# Mutating a nanobody against an amidohydrolase-related protein

The starting design is a 120-residue nanobody set against an amidohydrolase-related domain-containing protein from Burkholderiaceae, possibly just one domain of it. All the structures and changes in binding here come from computation, not experiment.

Target sequence: MDIFYYWQKLETNLKNREVGYFGSNNPKLSELAGRLPQRVWVFKTPKGMKGSIQLVGSLMVCDEPRVAVSTDYPNVIYYDPFSPESVIYTDSNTPERIAEVSGYFQYRFHSAFSANFNGDAGIQPLETNVVRGLEAKVANWSKVQMLERVKEPEKVYPINPFAQQTR

Starting nanobody: QVQLQESGGGLVQAGGSLRLSCAASGSIINALALGWYRQAPGKQRELVAAIIVPLLIEYANSVKGRFTISRDNAANTVYLQMNSLKPEDTAVYYCNVEFYTGSGYRVDYWGQGTQVTVSS

Modelled complex:
Amino acid sequence: MDIFYYWQKLETNLKNREVGYFGSNNPKLSELAGRLPQRVWVFKTPKGMKGSIQLVGSLMVCDEPRVAVSTDYPNVIYYDPFSPESVIYTDSNTPERIAEVSGYFQYRFHSAFSANFNGDAGIQPLETNVVRGLEAKVANWSKVQMLERVKEPEKVYPINPFAQQTR
Amino acid sequence: QVQLQESGGGLVQAGGSLRLSCAASGSIINALALGWYRQAPGKQRELVAAIIVPLLIEYANSVKGRFTISRDNAANTVYLQMNSLKPEDTAVYYCNVEFYTGSGYRVDYWGQGTQVTVSS
Repeated sequence: MDIFYYWQKLETNLKNREVGYFGSNNPKLSELAGRLPQRVWVFKTPKGMKGSIQLVGSLMVCDEPRVAVSTDYPNVIYYDPFSPESVIYTDSNTPERIAEVSGYFQYRFHSAFSANFNGDAGIQPLETNVVRGLEAKVANWSKVQMLERVKEPEKVYPINPFAQQTR
Repeated sequence: QVQLQESGGGLVQAGGSLRLSCAASGSIINALALGWYRQAPGKQRELVAAIIVPLLIEYANSVKGRFTISRDNAANTVYLQMNSLKPEDTAVYYCNVEFYTGSGYRVDYWGQGTQVTVSS
């Protein structure tokens, strides 16, 4: 099974470079993390589009942090932002695609839409058949890997310690 | 190692426009953040605009509606379109790219800067 996650704090997290985990005071997050989910599917509501959701990405769950984590939240799920399968959908923001994703989840999560995904409503299990249907729906959507690592900066010793000298 | 080269600075009259470019020596498509910062004489370096993963664009309040950050991933280039320039925008503008390393820590790469001077 996978997790549906409404990314309430997307702007705050990204401005603070807080990636690689989601934290919550809601014990439902730790309960679902303990069921060994494969992925977290993350959603948001675009500004001015109350009552709708946009698919942001699909992030591979991992059992230990891949970056330094500094959080006071008692409930945490980790994801690997560097996995080739941890992806952000880059063209999911069209009205057609927002409507398509919203319609796909409306009957399943009707009460969550009414609650604006607050609390428990923003954290839901996704059954395998629901995940397969979502995957088929977005199979041809544009996406990128969330992050890549770069190599450690190499120390330049001693390739040519006098290259900067002209005398 | 990623090297950054800014271009497009210069002298412009108030109300004018400039487009800054930052060419990277390697791929920037999956960087943690891509940004433009500026430093005026006697002031601290400040954020102008940033793209943070392909999800969030952030602007300083003083440039909102006038400046636009963008990128061309195929060209490994970050742009800053600056419109309606004011004398207060006079500064050295720096390109910055943030990544994570294989050891799991953040690194910043900076360009050398390009001077923008806005005359009255």

Numbering runs sequentially along each chain, with no antibody scheme. The nanobody's CDR2 lies against the target's helical residues E11, L14 and K15 and reaches W7, V56 and I88. CDR1 and CDR3 follow a target stretch from Q145 to E152, making backbone hydrogen bonds along it, while the binder's E98 forms a salt bridge with the target's R17.

Each trial makes one mutation in the incumbent, the best design so far.

## Trial 1: N30S

In the N30S variant, the predicted bond with the target is about as strong as in the incumbent. Like asparagine, serine at this CDR1 position hydrogen-bonds to the backbones of the target's Q145 and E148 and rests against L147 and E148. The smaller polar residue seems able to do the same job.

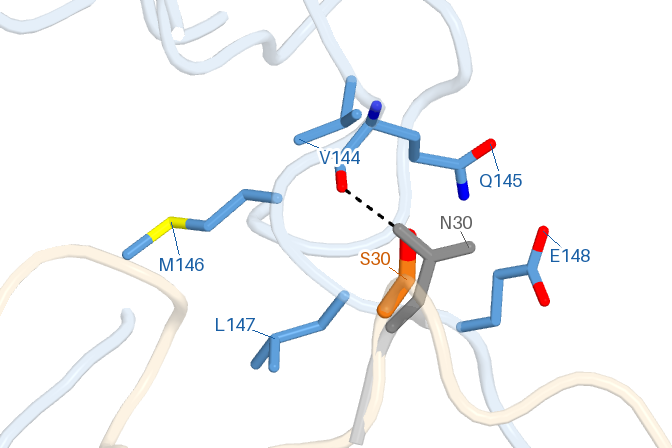
N30S near target residues V144 to E148, with the old side chain gray, the new one orange and the target's residues blue. Each close-up shows one of several predicted models, with close polar atoms joined by dashes; the discussion ignores those that don't recur across predictions.

## Trial 2: V53N

Bearing V53N, the binder is predicted to bind less strongly. Valine in CDR2 nestles against the target's L14 and L147, whereas asparagine only grazes them and M146. A polar amide is probably a poor partner for these greasy side chains, and V53 stays.

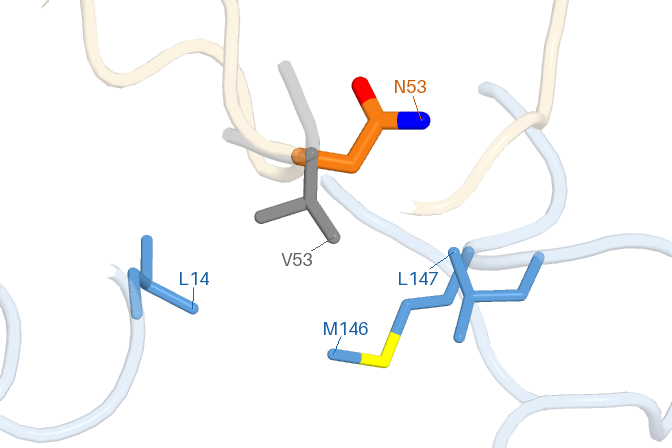
V53N with the target's L14, M146 and L147.

## Trial 3: S103P

Changing S103 to proline leaves the modelled hold neither tighter nor looser. This CDR3 serine hydrogen-bonds to the target's E152 through both backbone and side chain. Proline, with no hydroxyl or backbone NH, merely brushes R149 and E152, so those bonds appear dispensable.

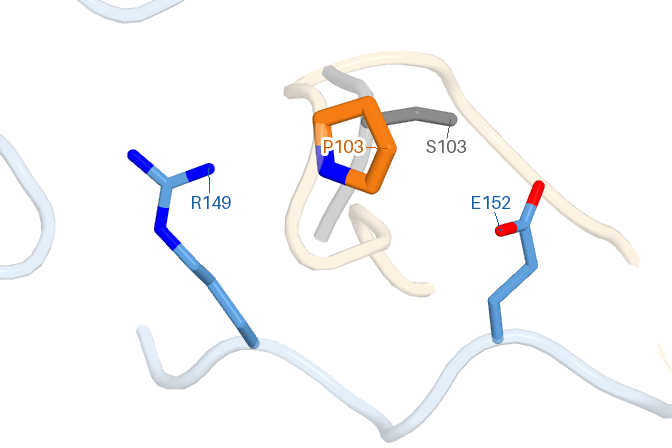
S103P with the target's R149 and E152.

## Trial 4: G102L

With G102L in place, the binder outperforms the incumbent in the prediction. Glycine in CDR3 offers only a backbone hydrogen bond with the target's V150. Leucine keeps it and leans against R149 and K151, whose long carbon stems can accommodate a hydrophobic neighbour.

Elsewhere, the binder's V53 gains contact with the target's M146, and its T101 loses a backbone hydrogen bond to R149. The added packing plausibly outweighs that loss, and G102L is carried forward.

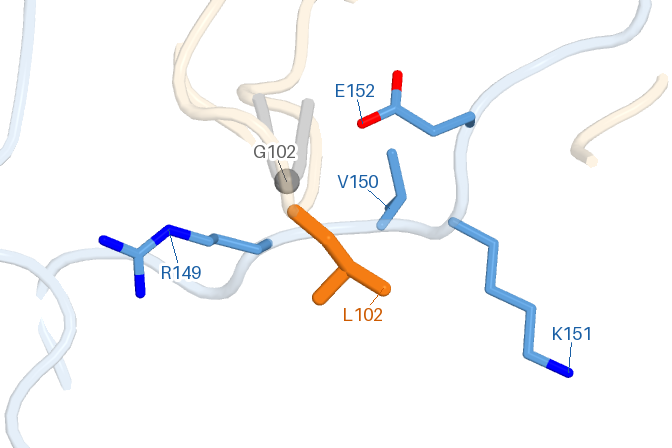
G102L with target residues R149 to E152.

## Trial 5: Y105L

The computed verdict on Y105L is an equivalent binder. Neither tyrosine nor leucine at this CDR3 position keeps a steady contact with the target. The binder's V107 loses touch with the target's P153, at no evident cost.

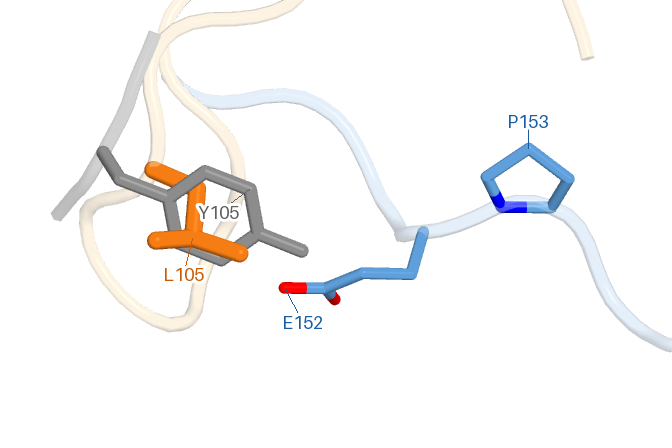
Y105L with the target's E152 and P153.

## Trial 6: D108N

Basically, D108N moves predicted binding nowhere. It removes a negative charge from CDR3, but neither residue engages the target consistently. The binder's V53 also loses contact with the target's L14 and L147, and the contacts do not explain why that goes unpenalized.

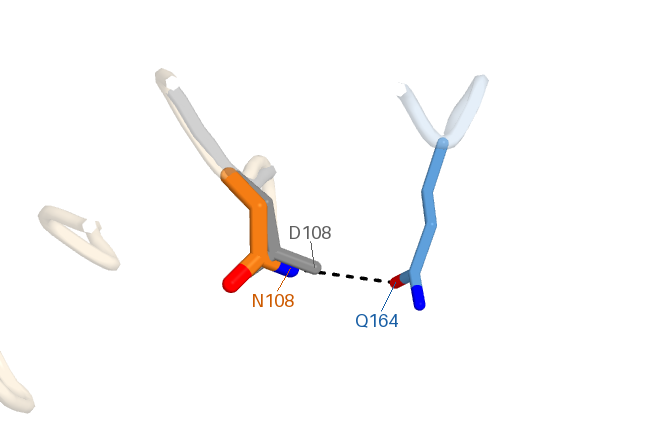
D108N with the target's Q164.

## Trial 7: A33S

The A33S variant is expected to hold the target about as firmly as the incumbent does. Alanine in CDR1 hardly reaches the target's R17, while serine hydrogen-bonds to it. The new bond may simply replace one with water, for little net gain.

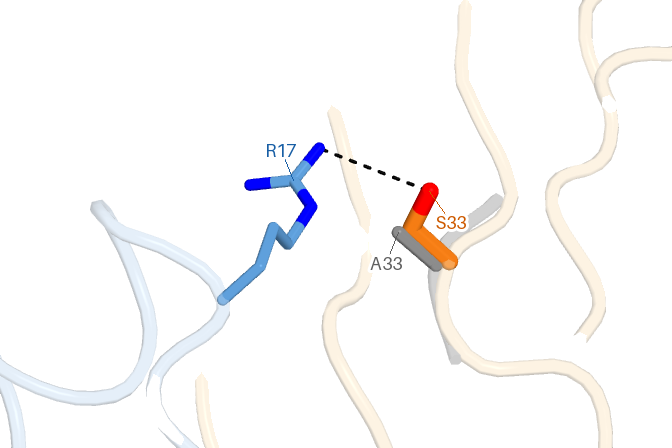
A33S with the target's R17.

## Trial 8: I29M

Carrying I29M, the binder binds with essentially unchanged strength in the model. Isoleucine in CDR1 only skims the target's V144, and methionine finds no lasting partner. The binder's V53 also slips away from the target's M146. Both contacts look peripheral.

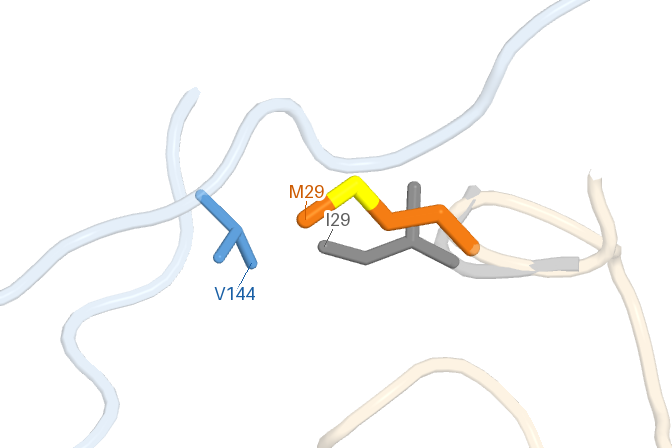
I29M with the target's V144.

## Trial 9: Y105R

The predicted effect of Y105R is a grip neither tighter nor looser. Arginine forms a salt bridge with the target's E152, where tyrosine has no stable contact. Meanwhile, the binder's Q1 gains contact with the target's P153, and its V53 loses M146. The charges are complementary, but the cost of shedding water may cancel the benefit.

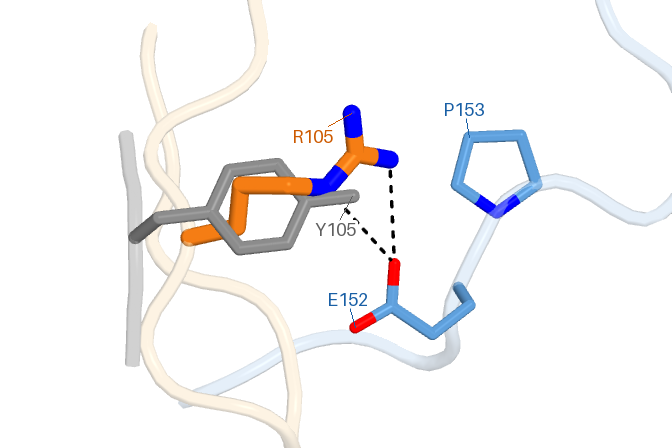
Y105R with the target's E152 and P153.

## Trial 10: L102M

With L102M, the binder matches the incumbent in predicted binding. Methionine keeps the backbone bond with the target's V150 and the contact with R149, while trading K151 for packing against V150. One sizeable hydrophobic side chain apparently substitutes for another here.

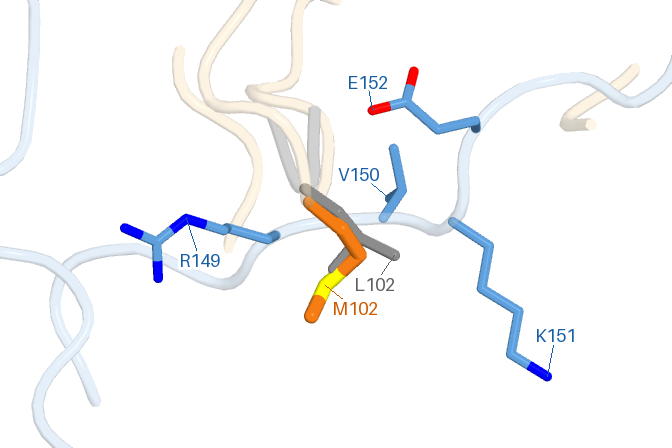
L102M with target residues R149 to E152.

## Trial 11: P54N

For P54N, the computed verdict is an improved binder. Proline in CDR2 sits against the target's I88, whereas asparagine rests on V144. No new hydrogen bond appears, so the contacts alone do not explain the gain. Releasing proline's backbone constraint may let the loop settle better. P54N joins G102L in the incumbent.

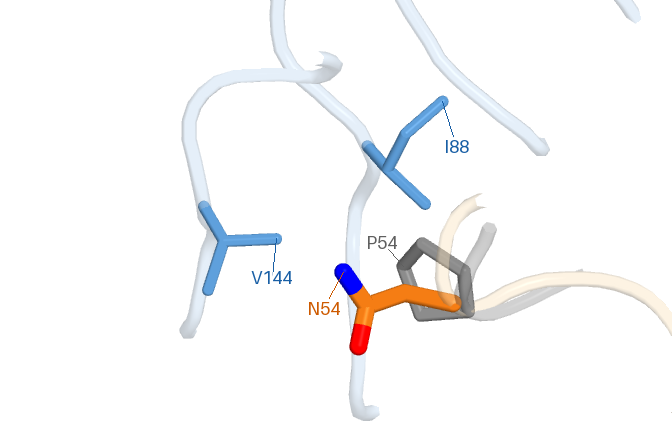
P54N with the target's I88 and V144.

## Trial 12: Y105G

Y105G pushes predicted binding neither up nor down. In the current incumbent, this tyrosine does touch and hydrogen-bond to the target's E152, and glycine gives that up. The binder's L102 and S103 pick up packing against the target's V150 and E152, respectively, which may compensate. Given the leucine and arginine results, position 105 seems undemanding.

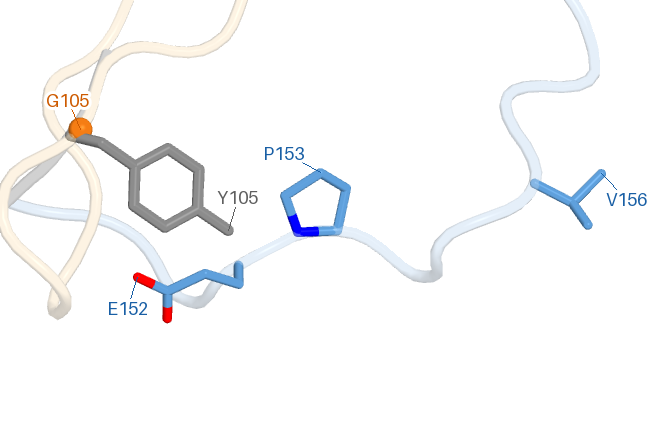
Y105G with the target's E152, P153 and V156.

## Trial 13: F99V

In the F99V variant, the modelled bond is about as strong as the incumbent's. Both side chains at this CDR3 position meet the target's V150, suggesting that the aromatic ring is optional. Small shifts accompany the swap, with the binder's N30 and R45 gaining contact with the target's Q145 and Q165, and its I29 leaving V144.

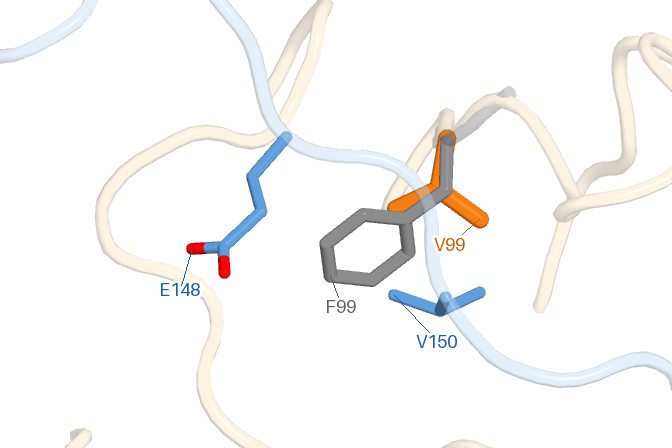
F99V with the target's E148 and V150.

## Trial 14: Y100D

Bearing Y100D, the binder is predicted to bind with much the same strength. Tyrosine in CDR3 spans the target's V19, V67, F82 and L147. Aspartate retains only F82 and the backbone bond with V150, a surprisingly harmless loss of hydrophobic contact.

Rearrangements may offset it. The binder's R106 exchanges a like-charge encounter with the target's R17 for a hydrogen bond to that residue's backbone. The binder's T101 also regains its bond to the target's R149, and its L102 shifts from R149 to V150.

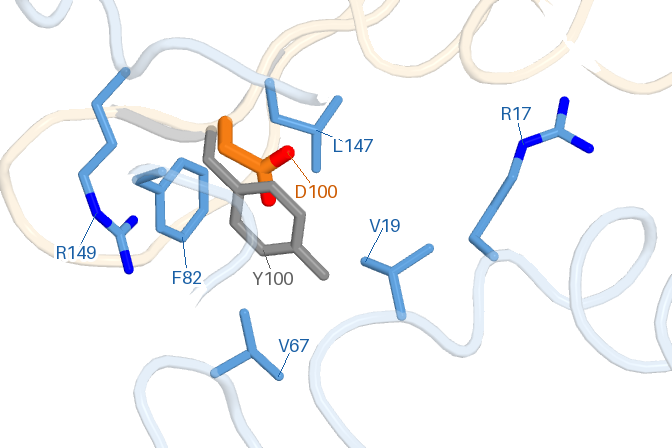
Y100D with the target's R17, V19, V67, F82, L147 and R149.

## Trial 15: L102Q

Changing L102 to glutamine makes the predicted hold neither tighter nor looser. Glutamine keeps the backbone bond with the target's V150 and the contact with K151, loses R149, and adds a backbone hydrogen bond to E152. The binder's Y105 stops packing against that glutamate. Since a polar residue serves too, having a substantial side chain here may matter more than hydrophobicity.

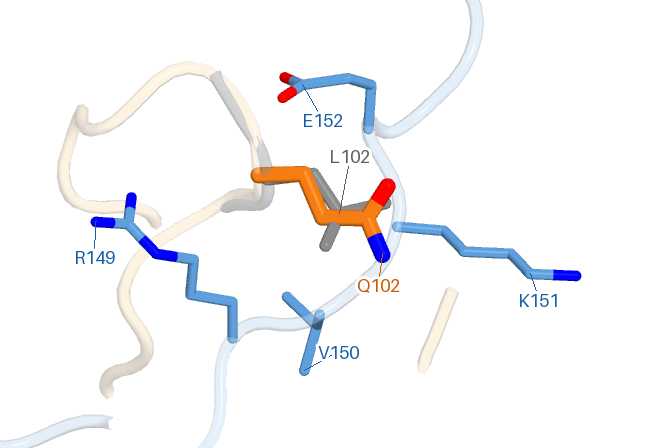
L102Q with target residues R149 to E152.

## The resulting design

The best design carries G102L and P54N. It is predicted to bind far better than the start, with a confidently modelled interface. In that model, the binder's framework residues Q39, R45, Y94 and W110 also gather around the target's F162.

Final nanobody: QVQLQESGGGLVQAGGSLRLSCAASGSIINALALGWYRQAPGKQRELVAAIIVNLLIEYANSVKGRFTISRDNAANTVYLQMNSLKPEDTAVYYCNVEFYTLSGYRVDYWGQGTQVTVSS

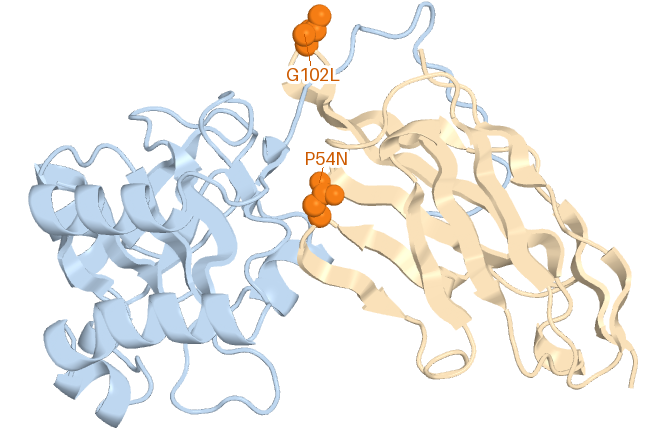
The whole final complex, with the target pale blue, the binder pale orange and the side chains that differ from the start as orange spheres.

## What this target wants

The predictions favor a hydrophobic CDR2 face, with the binder's I52, V53, L55 and L56 surrounding the target's L14. Only V53 is tested, and it prefers valine to polar asparagine. Next door, position 54 does better with asparagine than proline.

Along the target's Q145 to E152 stretch, backbone hydrogen bonds from binder positions 30, 100 and 102 survive every substitution tried there and look worth preserving. Position 102 favors a sizeable side chain, with leucine, methionine and glutamine performing alike. Positions 30, 99, 100, 103 and 105 tolerate the changes tried, and extra polar contacts to the target's R17 or E152 bring no clear gain.

The choices to avoid, on these predictions, are asparagine at binder position 53, proline at 54 and glycine at 102.